# Mutating a minibinder against an F420-dependent oxidoreductase

The target is a TIGR03668 family PPOX class F420-dependent oxidoreductase from a Dehalococcoidia bacterium, possibly one domain of it: MPRDTLTDEETRFVRRARVARLGTASAGGQPNVVPVCFELLDGRIYIGLDSKPKSVAHLRLRRVRNILENPRVSFLVDWYDDDWSRLGYVMITASATLDLQESERGRAIFALRSKYPQYLRLLPDDAPVIRVTPIRVSSWGNTDDDD

The starting binder has 94 residues: MKKFEINSELVRHVLENIVGDKKIPVKFLFENILYEGMREATEEEAIEKGKEVIEEFAEEFEKLGLSKEEVLELLEEALPEARELLEEYLARNQ

Predicted structure:
């Protein structure tokens, strides 16, 4: 079945990861891929931008400019091991926005600070947040390790 | 008034998404709660809020394998970190 939601197995796989890869592209199609810290909340992915409060410095980031021009993104979590029976990934074709309701943004920041204690210092209360909404979820390999 | 407030639905969501080692993420949750409470109110009120969360979510903590006593210990361990965060925040904003 085509799906826009993660299975329980995929959710656990994504939650165990501390870093993911976010792919964005300009309106002209030039790709950009960066590592991101993230949190999965209510079936959506939230990525904090640790800019200073009341700053527009986040508008200089390629990933932000790309999302503003082209909301189509890709989000990848993977696991590598030299024992290749343990390889796996979850790939999410998605759309992204920075246009979040204040309460949603606040909940995302709380969740991010709970996952990454460094964000208590580095992710201010009014930080911009990227919301990534899955369109199509797929996985491969061993995404249901022994937990 | 315009600041984020901690609510039960959000705490439940955080707890439901914990995998692997349970103690570290629970400690981080309480660091977050205490820091928010100390910024908005007092340390005593922040601790009281933390204890209210322990009582409210006792069953969820038990499902994670943590007794009420263990979670209280994690709250206590989180307190020095929250104090340091508050001191840094106040210094930065002066």
């Amino acid at each position: 079945m085509p799906r826009d939601t993660l299975t329980d197995e995929e959710t656990r796989f994504v939650r165990r990861a501390r870093v993911a890869r976010l792919g964005t592209a300009s309106a002209g199609g030039q790709p950009n891929v960066v590592p991101v810290c993230f949190e999965l909340l209510d079936g959506r992915i939230y990525i904090g931008l640790d800019s200073k409060p009341k700053s527009v410095a986040h508008l200089r980031l390629r990933r932000v400019r790309n999302i503003l021009e082209n909301p189509r993104v890709s989000f990848l979590v993977d696991w590598y091991d030299d024992d290749w029976s343990r390889l796996g990934y979850v790939m999410i074709t998605a759309s992204a926005t920075l246009d979040l309701q204040e309460s949603e943004r606040g909940r995302a920041i709380f969740a991010l600070r709970s996952k990454y204690p460094q964000y208590l210092r580095l992710l201010p209360d009014d930080a911009p947040v990227i919301r990534v909404t899955p369109i199509r979820v797929s996985s491969w390999g061993n995404t249901d390790d022994d937990d | 008034m315009k600041k984020f407030e901690i609510n039960s639905e959000l705490v439940r969501h955080v707890l439901e998404n914990i995998v692997g080692d349970k103690k570290i993420p629970v400690k981080f949750l309480f660091e977050n709660i205490l820091y928010e409470g100390m910024r908005e109110a007092t340390e005593e009120e922040a601790i009281e809020k933390g204890k209210e969360v322990i009582e409210e979510f006792a069953e969820e903590f038990e499902k994670l394998g943590l007794s009420k006593e263990e979670v209280l210990e994690l709250l206590e361990e989180a307190l020095p970190e929250a104090r340091e965060l508050l001191e840094e925040y106040l210094a930065r904003n002066q």

The site combines a hydrophobic patch, made of the target's Leu41, Phe110, Pro117 and Leu120, with several arginines. Binder helices 1 and 2 meet around target Phe110, while helix 4 lies against target Leu120 and Arg121. All structures and binding effects here are computed, not measured. Each mutant is built on the running best and compared with it, beginning with the starting design.

## I6T/R39K/E88K

Binder Ile6 rests on target Phe110. Binder Arg39 pairs with target Asp125 near the like-charged Arg113, and binder Glu88 forms a salt bridge with target Arg121.

The mutant ranks lower, and no reliable pose emerges. Reversing the charge facing target Arg121 could hurt, as could a more polar residue at position 6, but their effects cannot be separated.

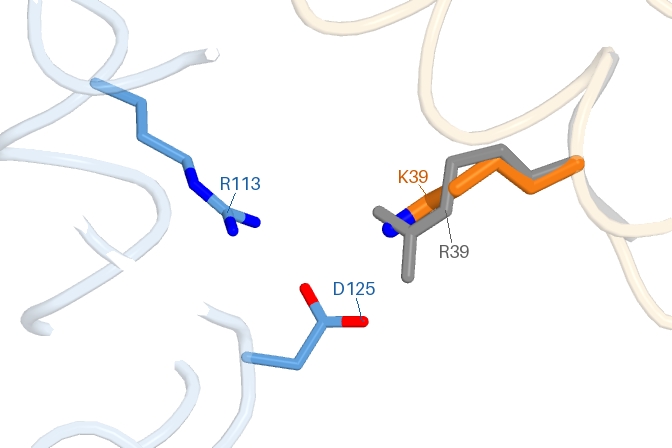
R39K, laid onto the earlier design's pose, beside target Arg113 and Asp125; close-ups show the old side chain in gray, the new in orange and target residues in blue. Each close-up shows one of several predicted models, with close polar atoms joined by dashes; the text follows the consensus of the predictions, so the two can differ.

## L10F/N32Q/E36Y

Binder Leu10 packs against target Leu41, Arg107 and Phe110. Binder Asn32 hydrogen-bonds to the target's Phe110 backbone and Ser114, while binder Glu36 grazes target Arg113.

Computed binding goes down, and the binder's placement becomes uncertain. All three side chains grow, so crowding is plausible, and glutamine may overshoot the hydrogen bonds that asparagine makes.

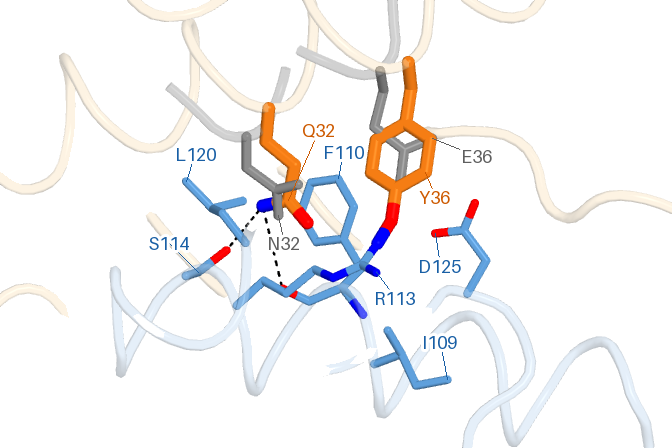
N32Q and E36Y with target Phe110, Arg113, Ser114 and Leu120.

## E31D/E84K/E88K

Binder Glu31 only brushes target Leu120. Binder Glu84 does the same to target Arg121, the salt-bridge partner of binder Glu88.

The combination is predicted to be damaging and gives no dependable pose. Two acids near an arginine become lysines, which suggests repulsion. E88K now appears in two lower-ranked mutants, though never alone.

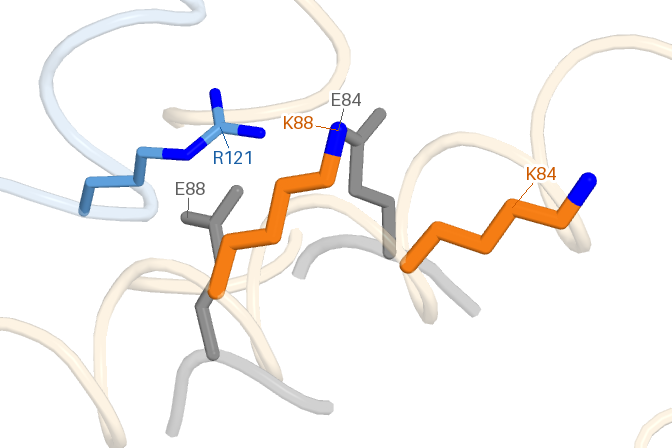
E88K and E84K beside target Arg121, laid onto the earlier design's pose.

## E31W

Binder Glu31, in helix 2, makes only glancing contact with target Leu120.

Tryptophan is predicted to be tolerated, with no real change in rank, and is not kept. Its ring lies on target Pro117 and Leu120, so there is room, but the added contact brings no evident gain.

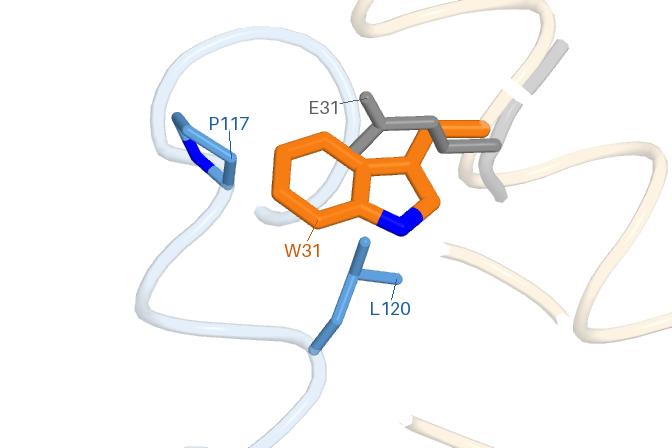
E31W with target Pro117 and Leu120.

## H13Y/E36D/E84Q

Binder His13 leans on target Leu41, while binder Glu36 and Glu84 skim target Arg113 and Arg121, respectively.

These mutations are predicted to weaken binding. His13 has the most substantial contact to lose, but without a trustworthy pose the cause stays open.

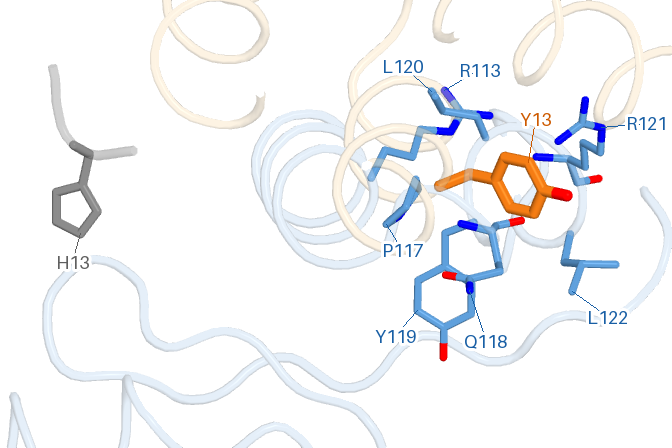
H13Y, laid onto the earlier design's pose, in a view including target Arg113, Pro117, Leu120 and Arg121.

## L10I/E84K/L85I

Binder Leu10 sits against target Leu41, Arg107 and Phe110. In helix 4, binder Leu85 covers target Leu120 and Arg121, and binder Glu84 hardly reaches Arg121.

Computed binding goes up sharply, and this becomes the running best. Binder Ile10 keeps the old contacts and adds target Ala111. Nearby, binder Val11 gains target Phe110, binder Val14 gains Ala111, and binder Glu16 makes a backbone hydrogen bond with target Arg15. Helix 1 seems to seat more snugly, although no one mutation can take the credit. Binder Ile85 keeps the same partners, and the gain comes despite binder Lys84 lying near the like-charged Arg121 and binder Glu88 losing its packing there.

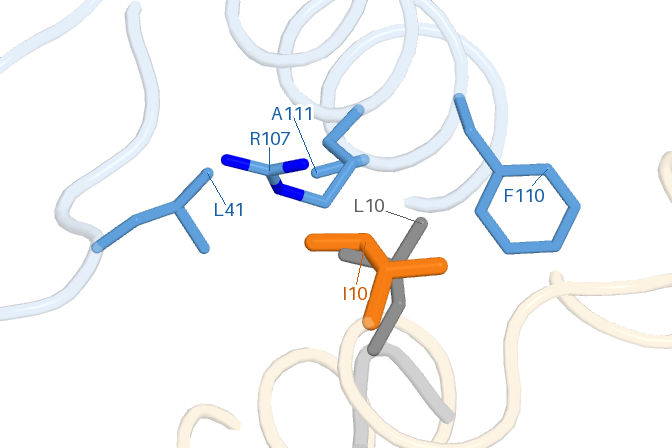
L10I with target Leu41, Arg107, Phe110 and Ala111.

## I6W/V14L/K84W

Binder Ile6 touches target Phe110, binder Val14 fits against target Phe110, Ala111 and Ser114, and binder Lys84 neighbours target Arg121.

The mutant ranks far lower and cannot be placed with confidence. Extra bulk at two positions bordering target Phe110 may be more than the interface can absorb.

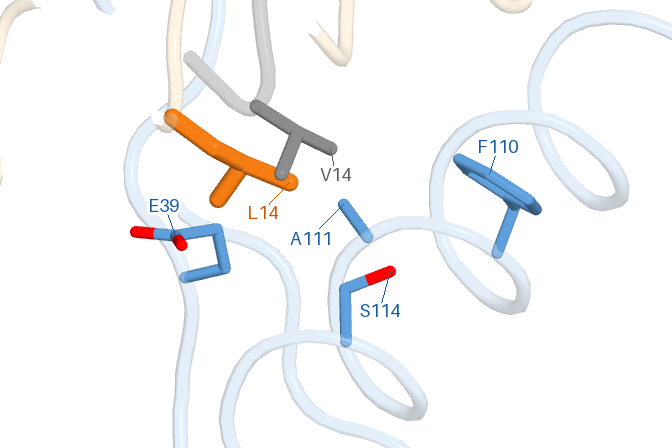
V14L with target Glu39, Phe110, Ala111 and Ser114.

## I6L/E81Y

Binder Ile6 meets target Phe110 from a loop, and binder Glu81 makes a salt bridge with target Arg121.

The pair is predicted to be severely damaging, leaving the pose unresolved. Tyrosine cannot form the salt bridge, and leucine branches differently from isoleucine; either could matter.

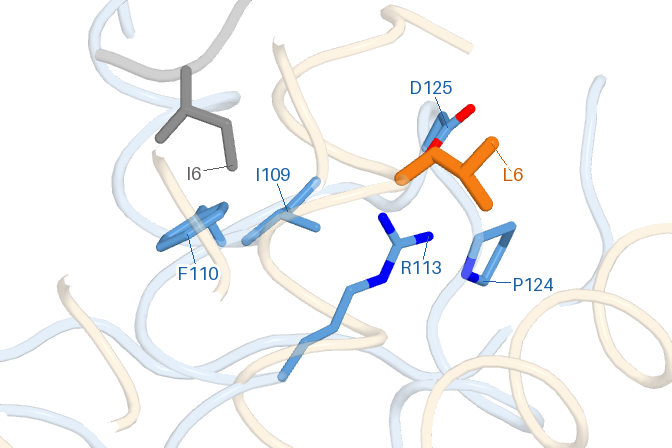
I6L, laid onto the earlier design's pose, with target Ile109, Phe110 and Arg113.

## N7D/E31M/R39K

Binder Asn7 grazes target Arg107, and binder Glu31 grazes target Pro117 and Leu120. Binder Arg39 bridges to target Asp125 beside Arg113.

This set is predicted to be advantageous and is carried forward. Binder Met31 packs on target Leu120, a reasonable hydrophobic match, though tryptophan's neutral result shows that covering this spot is not enough. Binder Asp7 remains peripheral but may suit the positive surroundings. Binder Lys39 preserves its salt bridge, so R39K is not necessarily harmful. Binder Glu81 loses its bridge to target Arg121, which therefore seems dispensable.

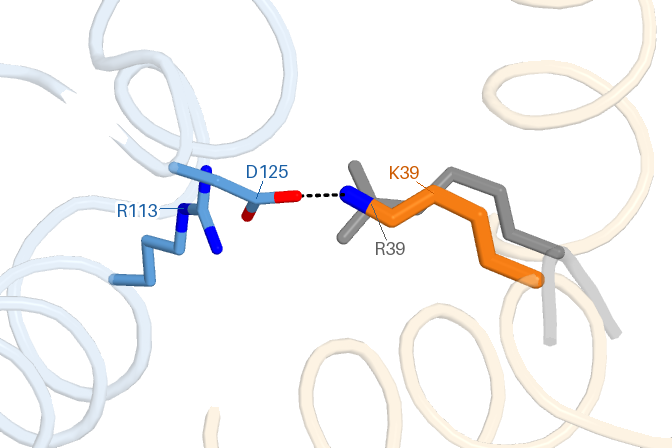
R39K with target Arg113 and Asp125.

## I10V/M31R

Binder Ile10 contacts target Leu41, Arg107, Phe110 and Ala111, and binder Met31 rests on target Leu120.

Computed binding drops steeply. Binder Val10 no longer reaches target Leu41, binder Val11 and Val14 come off target Phe110, and binder His13 loses a hydrogen bond to target Asp42. Binder Arg31 packs on target Pro117 and Leu120 and hydrogen-bonds to the Pro117 backbone, but its charge may be unwelcome on this arginine-rich face.

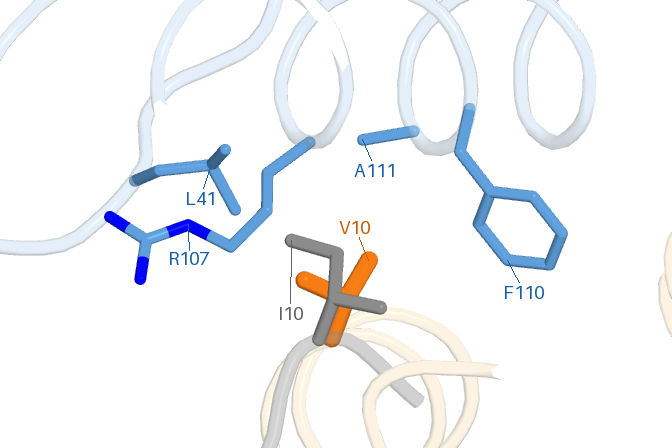
I10V, from the I10V/M31R mutant, with target Leu41, Arg107, Phe110 and Ala111.

## I10V/E16M/E36S

Binder Ile10 is shortened again. Binder Glu16 bonds through its backbone to target Arg15, and binder Glu36 pairs with target Arg113 while lying near the like-charged Asp125.

The mutant ranks about level with the running best, which stays. Binder Val10 loses target Leu41 and Ala111, binder Met16 retains the backbone bond, and binder Ser36 has no lasting contact. Valine can thus be accommodated, which casts suspicion on M31R in the previous mutant, unless the other changes here offset a cost.

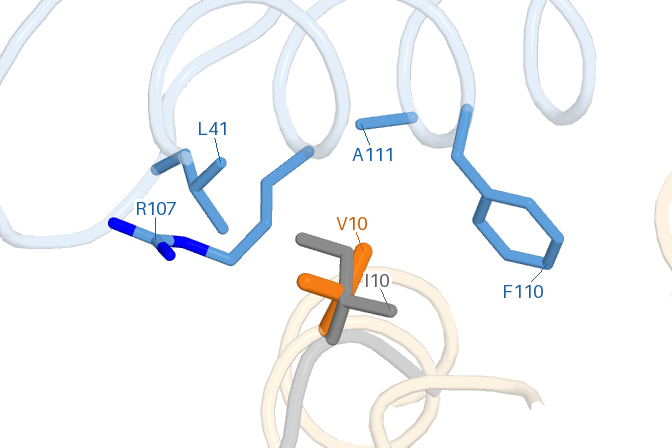
I10V, from the I10V/E16M/E36S mutant, with target Leu41, Arg107, Phe110 and Ala111.

## F28W

Binder Phe28, in helix 2, packs against target Pro117.

Tryptophan is predicted to strengthen binding and joins the running best. It keeps target Pro117 and also reaches target Arg18 and Lys115. The gain belongs to this single mutation, probably because the broader ring can lie along those long side chains without adding charge.

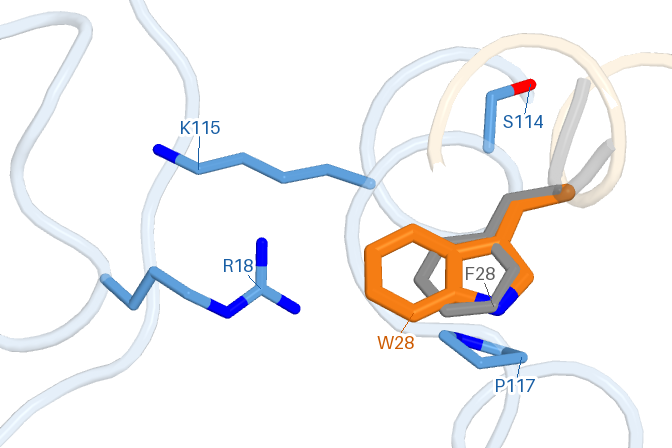
F28W with target Arg18, Ser114, Lys115 and Pro117.

## V14M/W28L/N32A

Binder Val14 lies on target Phe110, Ala111 and Ser114, and binder Trp28 spans target Arg18, Lys115 and Pro117. Binder Asn32 hydrogen-bonds to the target's Phe110 backbone and Ser114.

Predicted binding is much weaker, with no convincing pose. Losing the ring, removing the hydrogen-bonding amide and lengthening residue 14 could each contribute.

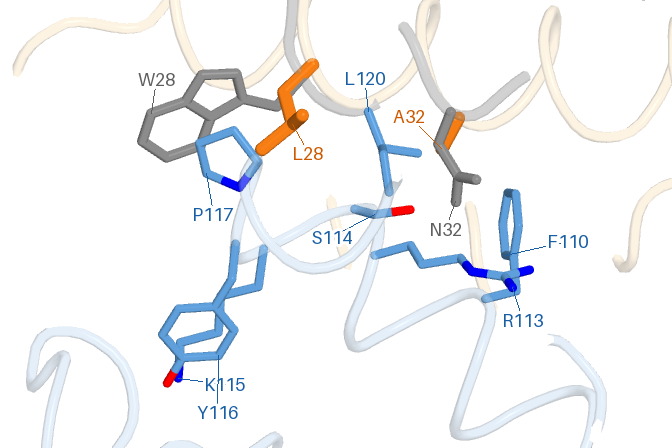
W28L and N32A with target Phe110, Ser114, Lys115, Pro117 and Leu120.

## I85L

Binder Ile85 packs on target Leu120 and Arg121; this mutation restores the starting residue.

The reversion ranks lower. Leucine touches the same partners, yet binder Val11 and Val14 lose target Phe110, and binder Asn17 stops packing on target Glu39. Isoleucine's shape may help position the whole binder, which suggests that L85I contributed to the earlier large gain.

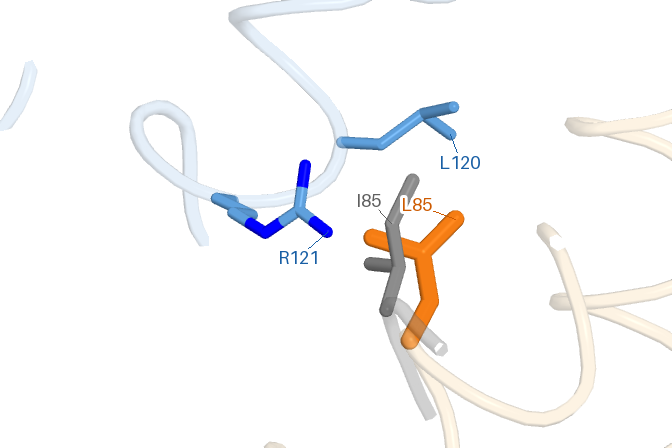
I85L with target Leu120 and Arg121.

## V19T

Binder Val19, in the loop after helix 1, lies against target Arg15 and Arg16.

Threonine is predicted to be damaging. It keeps only a slight contact with target Arg16. Binder His13 finds hydrogen bonds to target Arg15 and Glu39, but binder Val11 and Val14 lose target Phe110. Valine's methyl group likely suits the arginines' aliphatic stems better than a hydroxyl does.

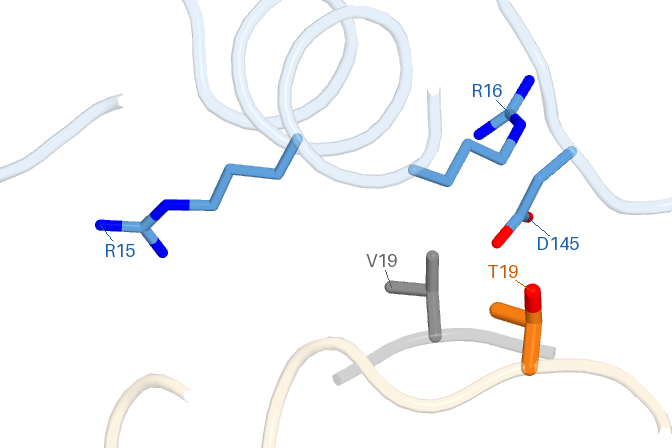
V19T with target Arg15, Arg16 and Asp145.

## E36I/L86Y

Binder Glu36 sits between attraction to target Arg113 and repulsion from target Asp125. Binder Leu86 makes no persistent target contact.

Computed binding goes up, and both mutations are kept. Binder Ile36 packs on target Phe110, while binder Tyr86 stays clear of the target. Trading mixed electrostatics for hydrophobic packing is the likelier explanation, especially as the mutant with Ser36 showed no gain. An indirect effect of Tyr86 remains possible.

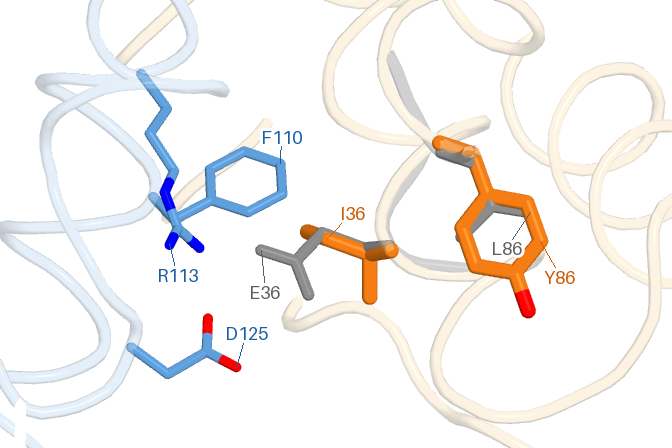
E36I and L86Y with target Phe110, Arg113 and Asp125.

## V14L

Binder Val14, here changed alone, nestles against target Phe110, Ala111 and Ser114.

Leucine is predicted to weaken binding. It holds target Phe110 and Ala111 but loses Ser114. Binder Ile10 also leaves target Ala111, and binder Glu16 and Asn17 lose hydrogen bonds to target Arg15 and Glu39, respectively. The larger side chain probably displaces helix 1, consistent with the earlier mutants carrying leucine or methionine here.

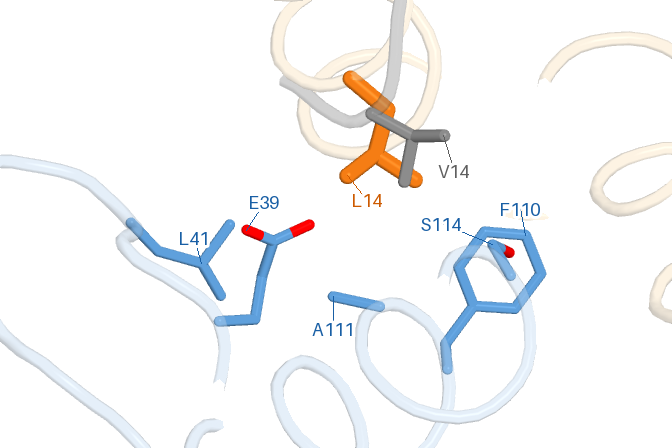
V14L with target Glu39, Leu41, Phe110, Ala111 and Ser114.

## N17D/R92Y

Binder Asn17 hydrogen-bonds to target Arg15, Glu39 and the Leu40 backbone. Binder Arg92 just brushes target Arg121.

The mutant ranks lower. Binder Asp17 gains a salt bridge with target Arg15 but faces the negative Glu39 and loses the Leu40 bond, and binder Val19 comes off Arg15. Binder Tyr92 only grazes target Pro53. Position 17 is the likelier cause, since an amide can both donate and accept hydrogen bonds, whereas a carboxylate only accepts.

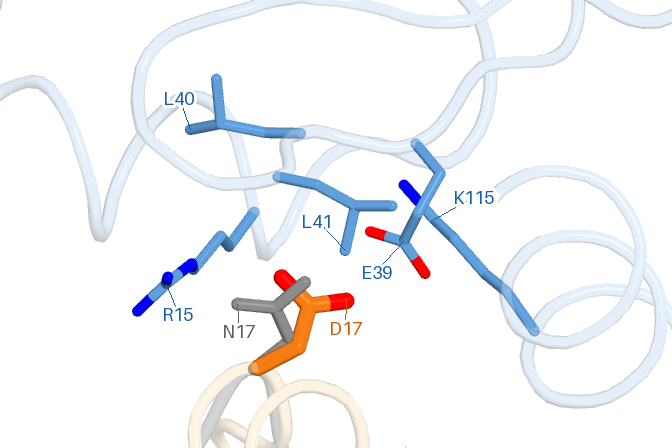
N17D with target Arg15, Glu39, Leu40, Leu41 and Lys115.

## The overall best design

The best design carries N7D/L10I/F28W/E31M/E36I/R39K/E84K/L85I/L86Y. It ranks far higher than the start, and its interface is confidently predicted.

Its sequence is: MKKFEIDSEIVRHVLENIVGDKKIPVKWLFMNILYIGMKEATEEEAIEKGKEVIEEFAEEFEKLGLSKEEVLELLEEALPEARKIYEEYLARNQ

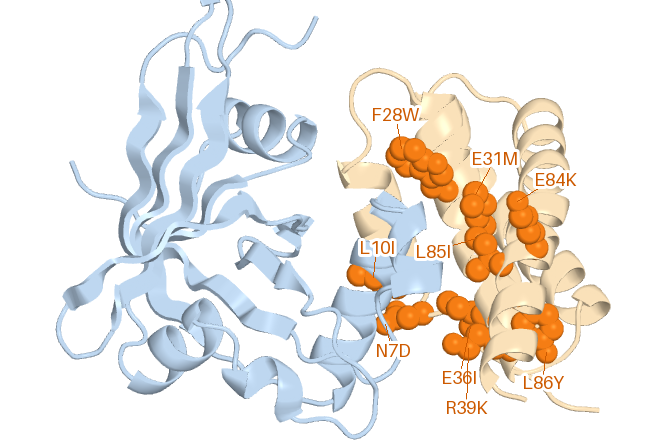
The final complex, with the target in pale blue, the binder in pale orange and side chains that differ from the start as orange spheres.

## What this target wants

The predictions favor aliphatic packing around target Phe110, supplied by binder Ile6, Ile10, Val11, Val14, Leu29, Ile33 and Ile36. Shape counts as well as hydrophobicity: valine outranks leucine at position 14, and isoleucine outranks leucine at 85, against target Leu120 and Arg121. Toward the edges, they favor tryptophan at 28, across target Arg18, Lys115 and Pro117, and nonpolar valine at 19.

The best model also retains neutral amides at binder positions 17 and 32 for hydrogen bonding, Lys39 opposite target Asp125, and Glu88 opposite target Arg121, though none of these is tested alone.

The clearest things to avoid are extra bulk at binder position 14 and a hydroxyl at 19. Positive charge at 31 or 88, an acid at 17 and replacement of Ile6 or Asn32 are also suspect, on evidence from combined mutations. A new contact does not guarantee better predicted binding, particularly when helix 1 loses its packing on target Phe110.